Target, a VOC family protein from Actinomycetota (possibly a single domain of it): MAIHHLQLWVPDLVRAEESWGWLLDRLGFTLARRWDDGLVWRKDGTGIVIEASPDMVPGMLHSRLRPGLNHVAFHVDGPDEVAAIVLEAADHGWAALPGDDRHPLPSDTSVAYLEDRDGFEVELIAPTDG

Starting nanobody: QVQLQESGGGLVQAGGSLRLSCAASGRTFSKYVMGWFRKAPGKEREFVAAISPDGVKKYYADSVKGRFAFSRDNAKNTVYLQMNSLKPEDTAVYYCVAVVVLSSALKGKEPLFYWGQGTQVTVSS

A model of the two together, with the target as the first chain:
Amino acid sequence: MAIHHLQLWVPDLVRAEESWGWLLDRLGFTLARRWDDGLVWRKDGTGIVIEASPDMVPGMLHSRLRPGLNHVAFHVDGPDEVAAIVLEAADHGWAALPGDDRHPLPSDTSVAYLEDRDGFEVELIAPTDG
Amino acid sequence: QVQLQESGGGLVQAGGSLRLSCAASGRTFSKYVMGWFRKAPGKEREFVAAISPDGVKKYYADSVKGRFAFSRDNAKNTVYLQMNSLKPEDTAVYYCVAVVVLSSALKGKEPLFYWGQGTQVTVSS
């Protein structure tokens, strides 16, 4: 595994736990740690950290349109599972987005994009089975 | 093109059962993930259930688990939602949806959604 963890600072930990917590559990991550300002989910040694840090600049919102994080991509087993996650995610603070075709992917993959209430974008990527 | 038509809605007493059907016309029904959403007055549309193309994997919203059962008959191009132990809070217009996740090579790359027109379910107390 190439990445030990990714740390995301969020403005509201309760809202982020509702969106990110659901998604990470659905993708097979397990909640590994909780403290006053944050949570960590792990899968196969990789961690996703969600934190409402007291060091964060007040009132500043995330934007994927600034230099920094544009999106995070997760492996999904197949396009059917991608479709199911997209349908389920609507109840958990995620909305489907149109894709960004400026960064082409191999033609043998299937993708969907979700945005949460804080503007974080997630890509779900799977091999095309058919 | 996929066209979806729901049927089987109606008025039922709390604790009762209904079976919704969604008949599809088009060339690729058996390749679609199918789902149900519902919309109650004053609420946003919410997820109810999804089923894989082969019918093996099924997904349910927590509010309906154990009470609703989703199935499909690909030979008849039809999916079914068996709704048991109905509660007044299940009152809504129920929409059938078909979803295709396209190859990343395709422009627009978002899943394609095909929606039915909806069928009303009313559960009286």

The site centred on a target helix running from Pro79 to Asp91, with a strand around Val111 and its neighbouring loops alongside. The nanobody's Phe37, Phe47, Val99 and Phe113 gathered around the helix's Leu87, while its Lys57 and Tyr59 met the acidic Glu81. Numbering is sequential along each chain and follows no antibody scheme. Every structure and binding effect here was computed, and none was measured.

The first candidate combined V101I and G108N in CDR3, and was predicted to bind more strongly than the start. Ile101 kept valine's contacts with target Val82, Ala83, Ser110 and Val111, while position 108 had no lasting contact before or after. A larger hydrophobic side chain may have filled the patch better, though neither substitution was tested alone. This became the working design.

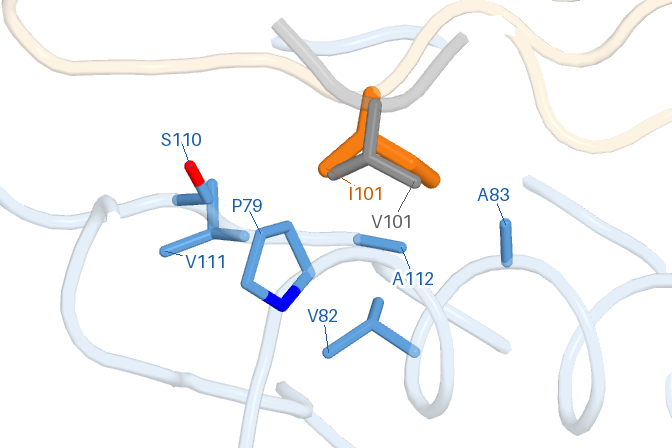
V101I among target Val82, Ala83, Ser110 and Val111, with the old side chain gray, the new one orange and the target's residues blue. The close-ups each come from a single predicted structure, whose polar contacts are dashed; only those that persist from model to model count as bonds in the text.

There was reason to expect that S103A would make binding much weaker. The binder's Ser103 had rested against target Ser110, whereas alanine lay by Ser107 and Thr109 and formed a backbone hydrogen bond to the latter. The binder's Leu102 and Ser104 lost their hydrogen bonds to the target strand, suggesting that removing one hydroxyl had shifted the loop.

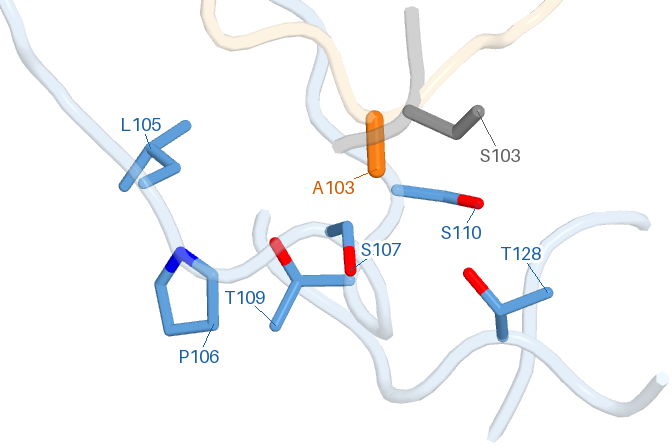
S103A near target Ser107, Thr109 and Ser110.

With N108G and F113P, predicted affinity fell sharply. No reliable bound arrangement emerged. The binder's Phe113 had covered target Val86, Leu87 and Ala96, and proline, which lacks that broad ring and constrains the backbone, was the likelier culprit.

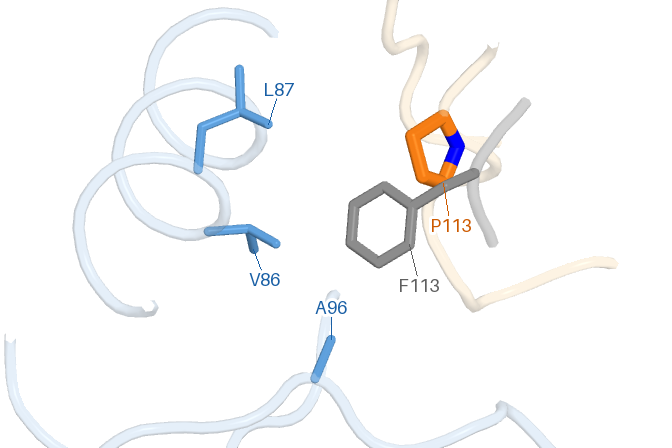
F113P beside target Val86, Leu87 and Ala96.

A candidate carrying I101V, S103R, N108G and F113P was also predicted to bind far more weakly than the working design. Again the complex could not be modelled with confidence. It shared the previous pair of substitutions, so it revealed little about valine at 101 or arginine at 103.

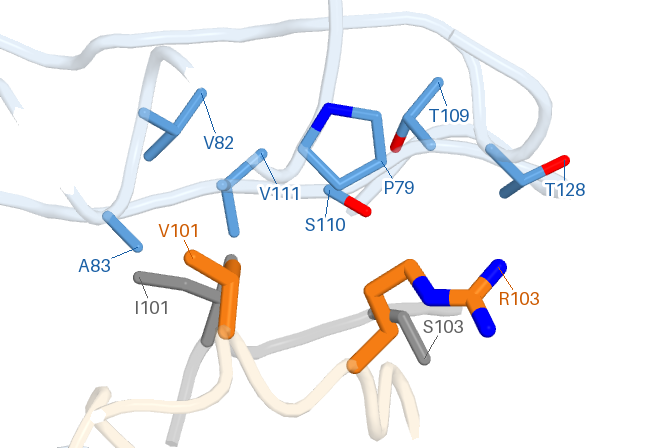
I101V and S103R near target Val82, Ala83, Ser110 and Val111.

P53E, in CDR2, was expected to make binding neither stronger nor weaker. Proline had leaned on target Asp80, and glutamate put a second negative charge close to it. The contacts did not explain why this cost nothing apparent.

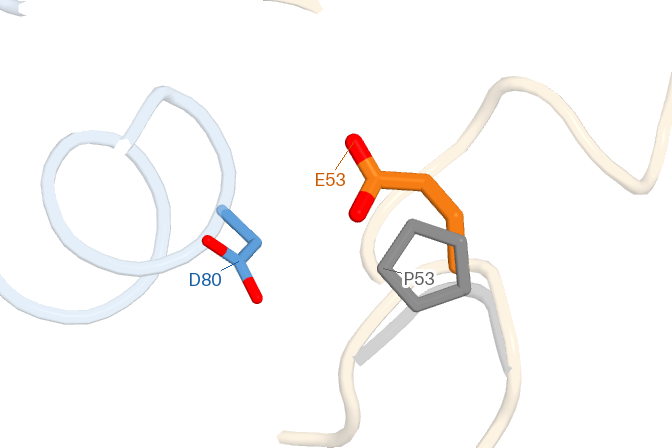
P53E next to target Asp80.

With L102W and L112V in CDR3, predicted affinity decreased. Tryptophan kept the backbone hydrogen bond to target Val111 but traded leucine's side-chain contacts with Val111 and Tyr113 for Pro98 and Gly99. The binder's Val112 settled against target Ala96, which leucine had only grazed. The bulky ring may have suited the strand less well.

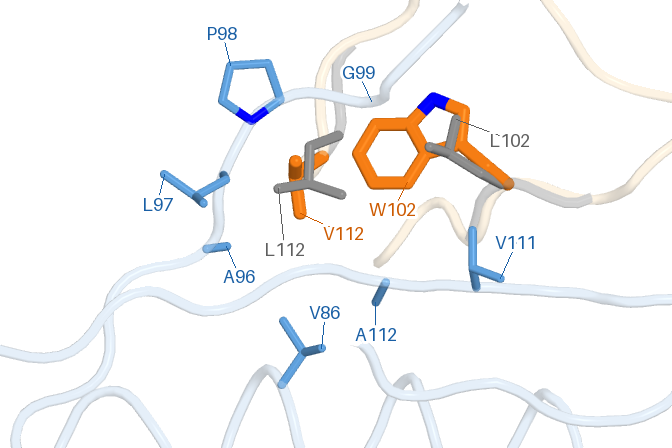
L102W and L112V near target Ala96, Pro98, Gly99 and Val111.

The candidate with P53S, Y59D, V97E and S104K bound far more weakly in the prediction. Ser53 gained hydrogen bonds to target Asp80. Asp59 gave up tyrosine's hydrogen bond to target Glu81 and formed a salt bridge with Arg26, but sat near the like-charged Glu88. Glu97 pressed a charge against the target's hydrophobic Leu87, with which the binder's Phe37 lost contact. Lys104 dropped serine's hydrogen bonds to the backbone of target Asp108 and Thr109. Several of these changes could have contributed.

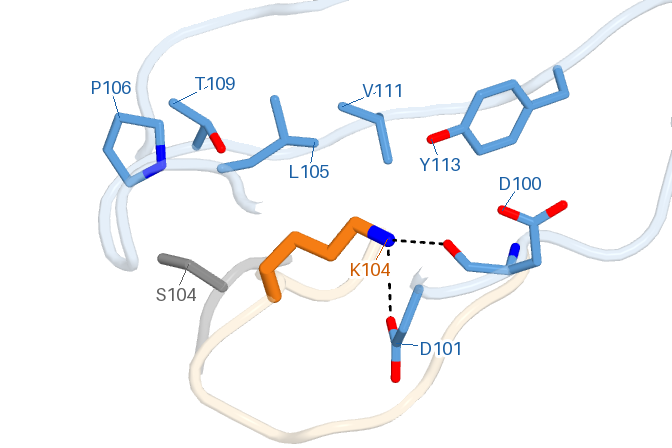
S104K near target Leu105, Pro106 and Thr109.

K57R, A105S, K109P and E110G together were expected to strengthen binding. Arg57 only brushed target Glu81, where lysine had made a salt bridge. The other positions had lacked stable contacts, but now Ser105 hydrogen-bonded to target Asp108, and Pro109 and Gly110 lightly met target Gly99 and Val111, respectively. The binder's Ser103 gained a hydrogen bond to target Thr128, while its Leu102 lost the one to Val111. CDR3 seemed to have settled differently, and the whole set was carried into the working design.

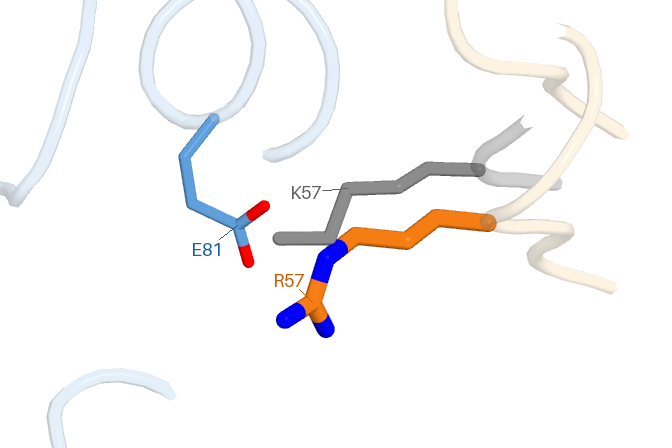
K57R beside target Glu81.

With the reversal R57K, predicted affinity stayed about level. Lysine restored the salt bridge to target Glu81, so either positive side chain appeared acceptable, and the previous gain probably came from CDR3. The working design kept arginine.

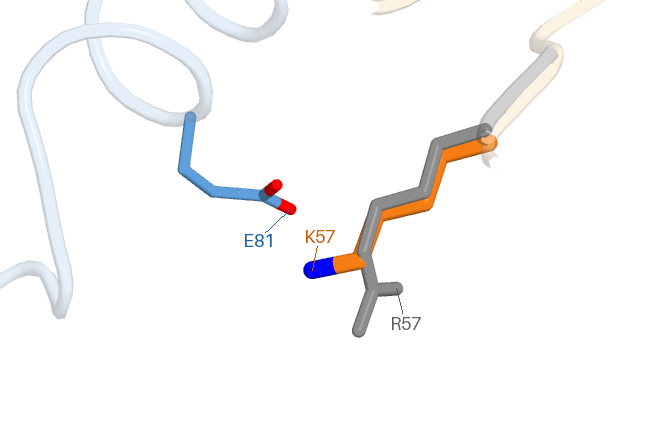
R57K beside target Glu81.

The P109L candidate was modelled as a weaker binder. Leucine made a backbone hydrogen bond to target Gly99, which proline had only skimmed. However, the binder's Ser103 and Ser105 lost their bonds to target Thr128 and Asp108, and its Ile101 left target Pro79. Proline's rigidity may have been holding the loop in a useful shape.

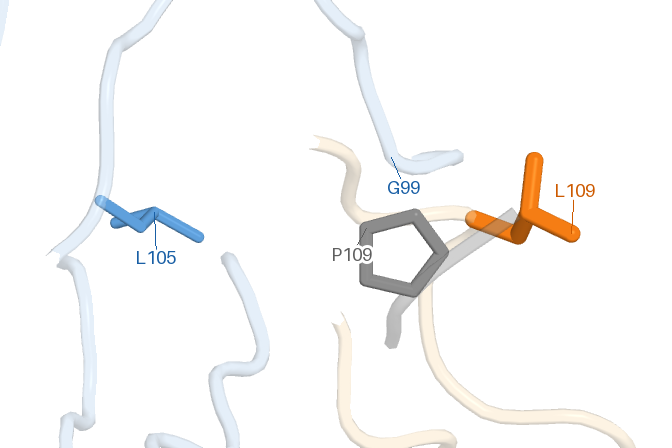
P109L near target Gly99 and Leu105.

There was reason to expect stronger binding from P53S on its own. Where proline had simply rested on target Asp80, serine hydrogen-bonded to it through both side chain and backbone, and the binder's Ser52 joined the contact. Serine has a hydroxyl and a backbone NH to offer a carboxylate, and proline has neither. That apparently outweighed the binder's Glu46 moving near the like-charged target Asp91. Ser53 entered the working design.

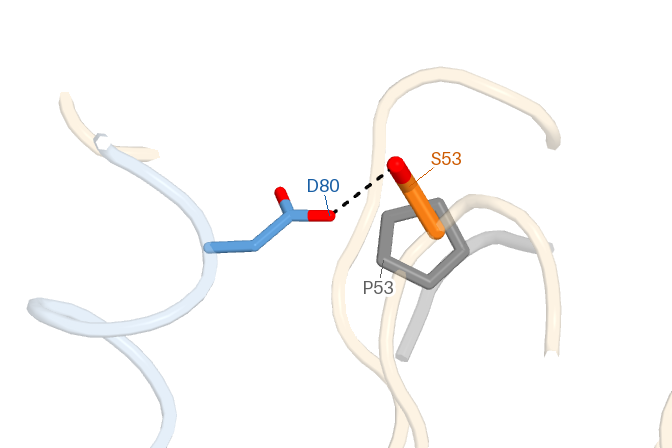
P53S next to target Asp80.

With S104K and F113A, predicted affinity dropped steeply. The binder's Ser104 had hydrogen-bonded to target Pro106, Asp108 and Thr109. Of these, lysine kept only the backbone pairing with Thr109, though it also reached the backbone of target His103. Ala113 lost phenylalanine's hold on target Val86 and Leu87. Either loss could have mattered.

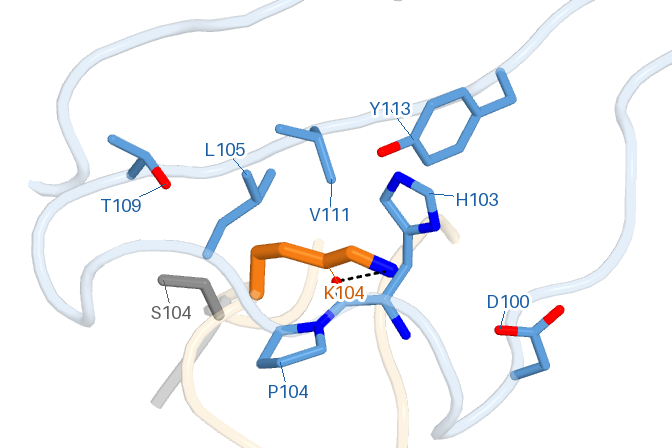
S104K near target His103, Leu105, Thr109 and Val111.

The candidate with V97I and I101T was predicted to bind more weakly. Ile97 touched target Leu87 just as valine had. Thr101 kept target Val82 and Ser110 but lost Pro79, Ala83 and Val111, and the binder's Ser103 let go of target Thr128. A smaller, polar side chain probably fitted this largely hydrophobic patch poorly.

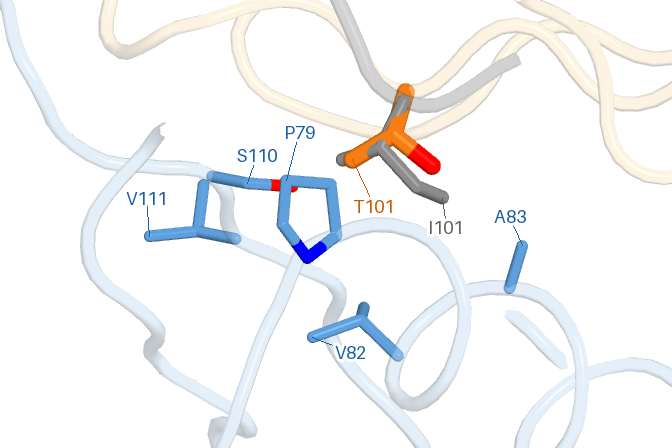
I101T among target Pro79, Val82, Ala83, Ser110 and Val111.

V97I with V99Y was expected to weaken binding greatly. Tyr99 kept target Ala83 but exchanged Leu87 for Val86, and Ile97 now scarcely reached Leu87. The binder's Tyr59 also lost contact with target Arg26 and Glu88, although its Leu102 regained the strand. The large ring may have pushed the nanobody out of position on the helix.

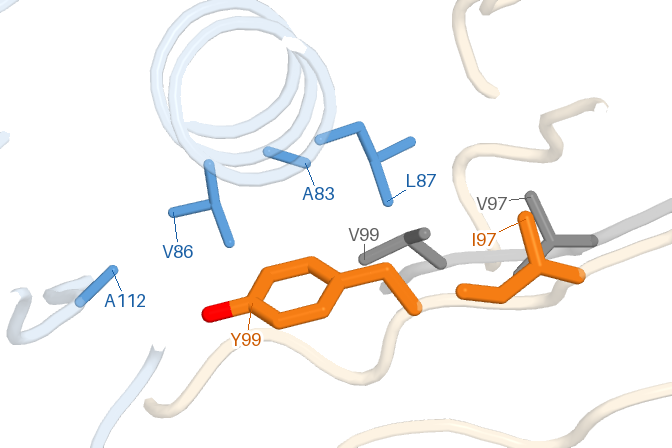
V99Y and V97I near target Ala83, Val86 and Leu87.

With A50P and Y59F in CDR2, predicted affinity fell a long way. Position 50 swapped a glancing contact with target Leu87 for equally faint ones with Ala84 and Glu88. Phe59, lacking tyrosine's hydroxyl, lost the hydrogen bond to target Glu81, left Ala84 and only brushed Arg26 and Glu88. The hydroxyl may have anchored the ring, but proline could also have distorted the backbone.

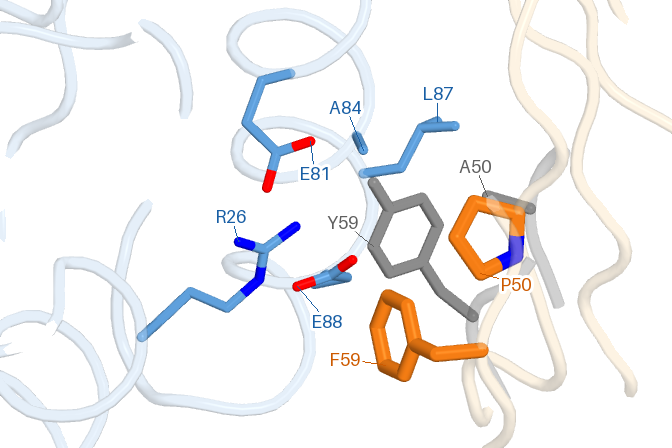
Y59F and A50P near target Arg26, Glu81, Ala84 and Glu88.

The G110L candidate bound more weakly in the model. Glycine had just reached target Val111, whereas leucine lay against Pro98 and Gly99. Meanwhile the binder's Ile101 lost target Val111, and its Ser104 lost hydrogen bonds to target Pro106 and Asp108. The added bulk seemed to buy new contacts at the expense of better ones.

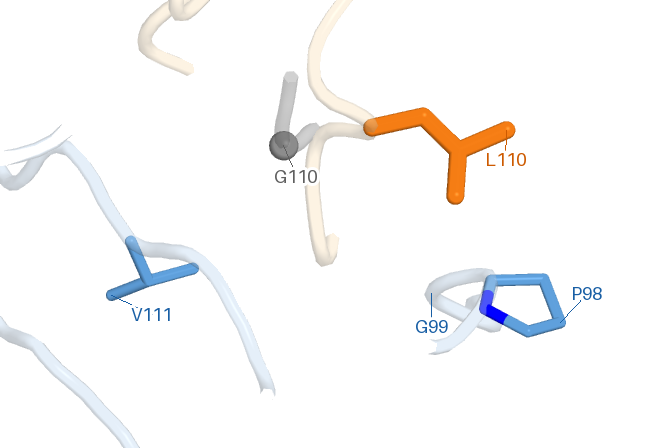
G110L near target Pro98, Gly99 and Val111.

There was reason to expect much weaker binding from S105R with G110I. Arg105 only skirted target Ser107 and Asp108, forming no salt bridge, and serine's contact with Asp108 had by then been faint too. Ile110 met target Pro98 and Gly99 as leucine had, and the binder's Ile101 lost target Pro79 and Val111. Bulk at 110 again seemed disruptive, though arginine's share was unknown.

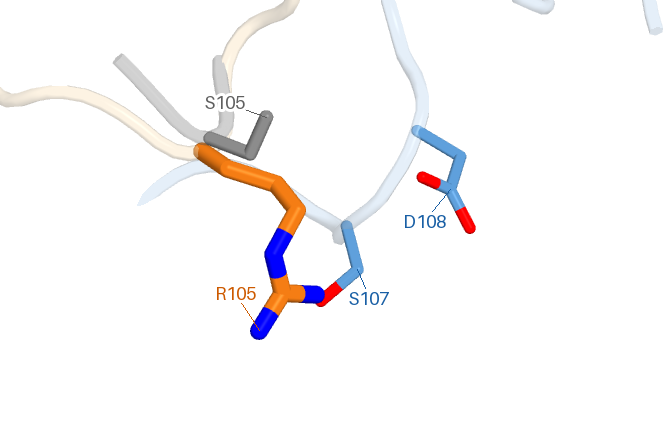
S105R near target Ser107 and Asp108.

The best design overall was the one completed by P53S, which also carried K57R, V101I, A105S, G108N, K109P and E110G. It was predicted to bind far more strongly than the start, with a confidently modelled interface in which its Arg57 did form a salt bridge with target Glu81.

Final nanobody: QVQLQESGGGLVQAGGSLRLSCAASGRTFSKYVMGWFRKAPGKEREFVAAISSDGVRKYYADSVKGRFAFSRDNAKNTVYLQMNSLKPEDTAVYYCVAVVILSSSLKNPGPLFYWGQGTQVTVSS

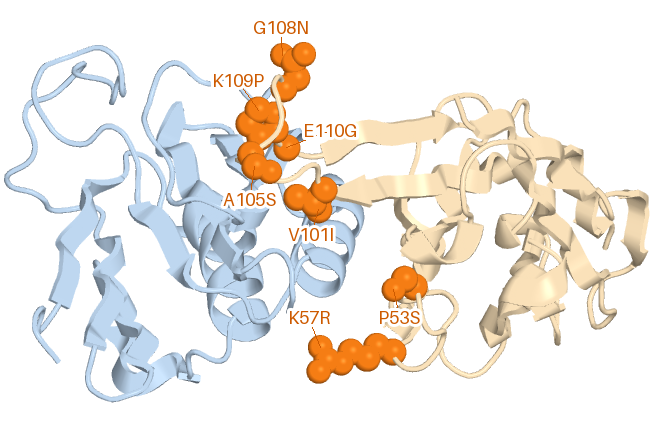
The final complex, with the target pale blue, the binder pale orange and the side chains that differ from the start as orange spheres.

For this target, the predictions favor hydrophobic cover around the helix's Leu87, supplied by the binder's Phe37, Phe47, Phe113 and compact valines at 97 and 99, with its Ile101 spanning helix and strand. The acidic face of the helix suits hydrogen-bond donors and positive charge: the binder's Ser53 for target Asp80, and its Tyr59 plus lysine or arginine at 57 for target Glu81. In CDR3, they favor serines at 103 and 104 to bond with target Thr128 and the stretch leading to Thr109, and Pro109 and Gly110, which probably shape the loop.

The clearest things to avoid in the binder are alanine at 103 and leucine at 109 or 110. Evidence from combined substitutions also argues, less firmly, against large rings at 99 or 102, polar side chains at 97 or 101, and replacing Tyr59, Ser104 or Phe113. A new contact offered little predicted benefit when it displaced those already holding CDR3 to the target.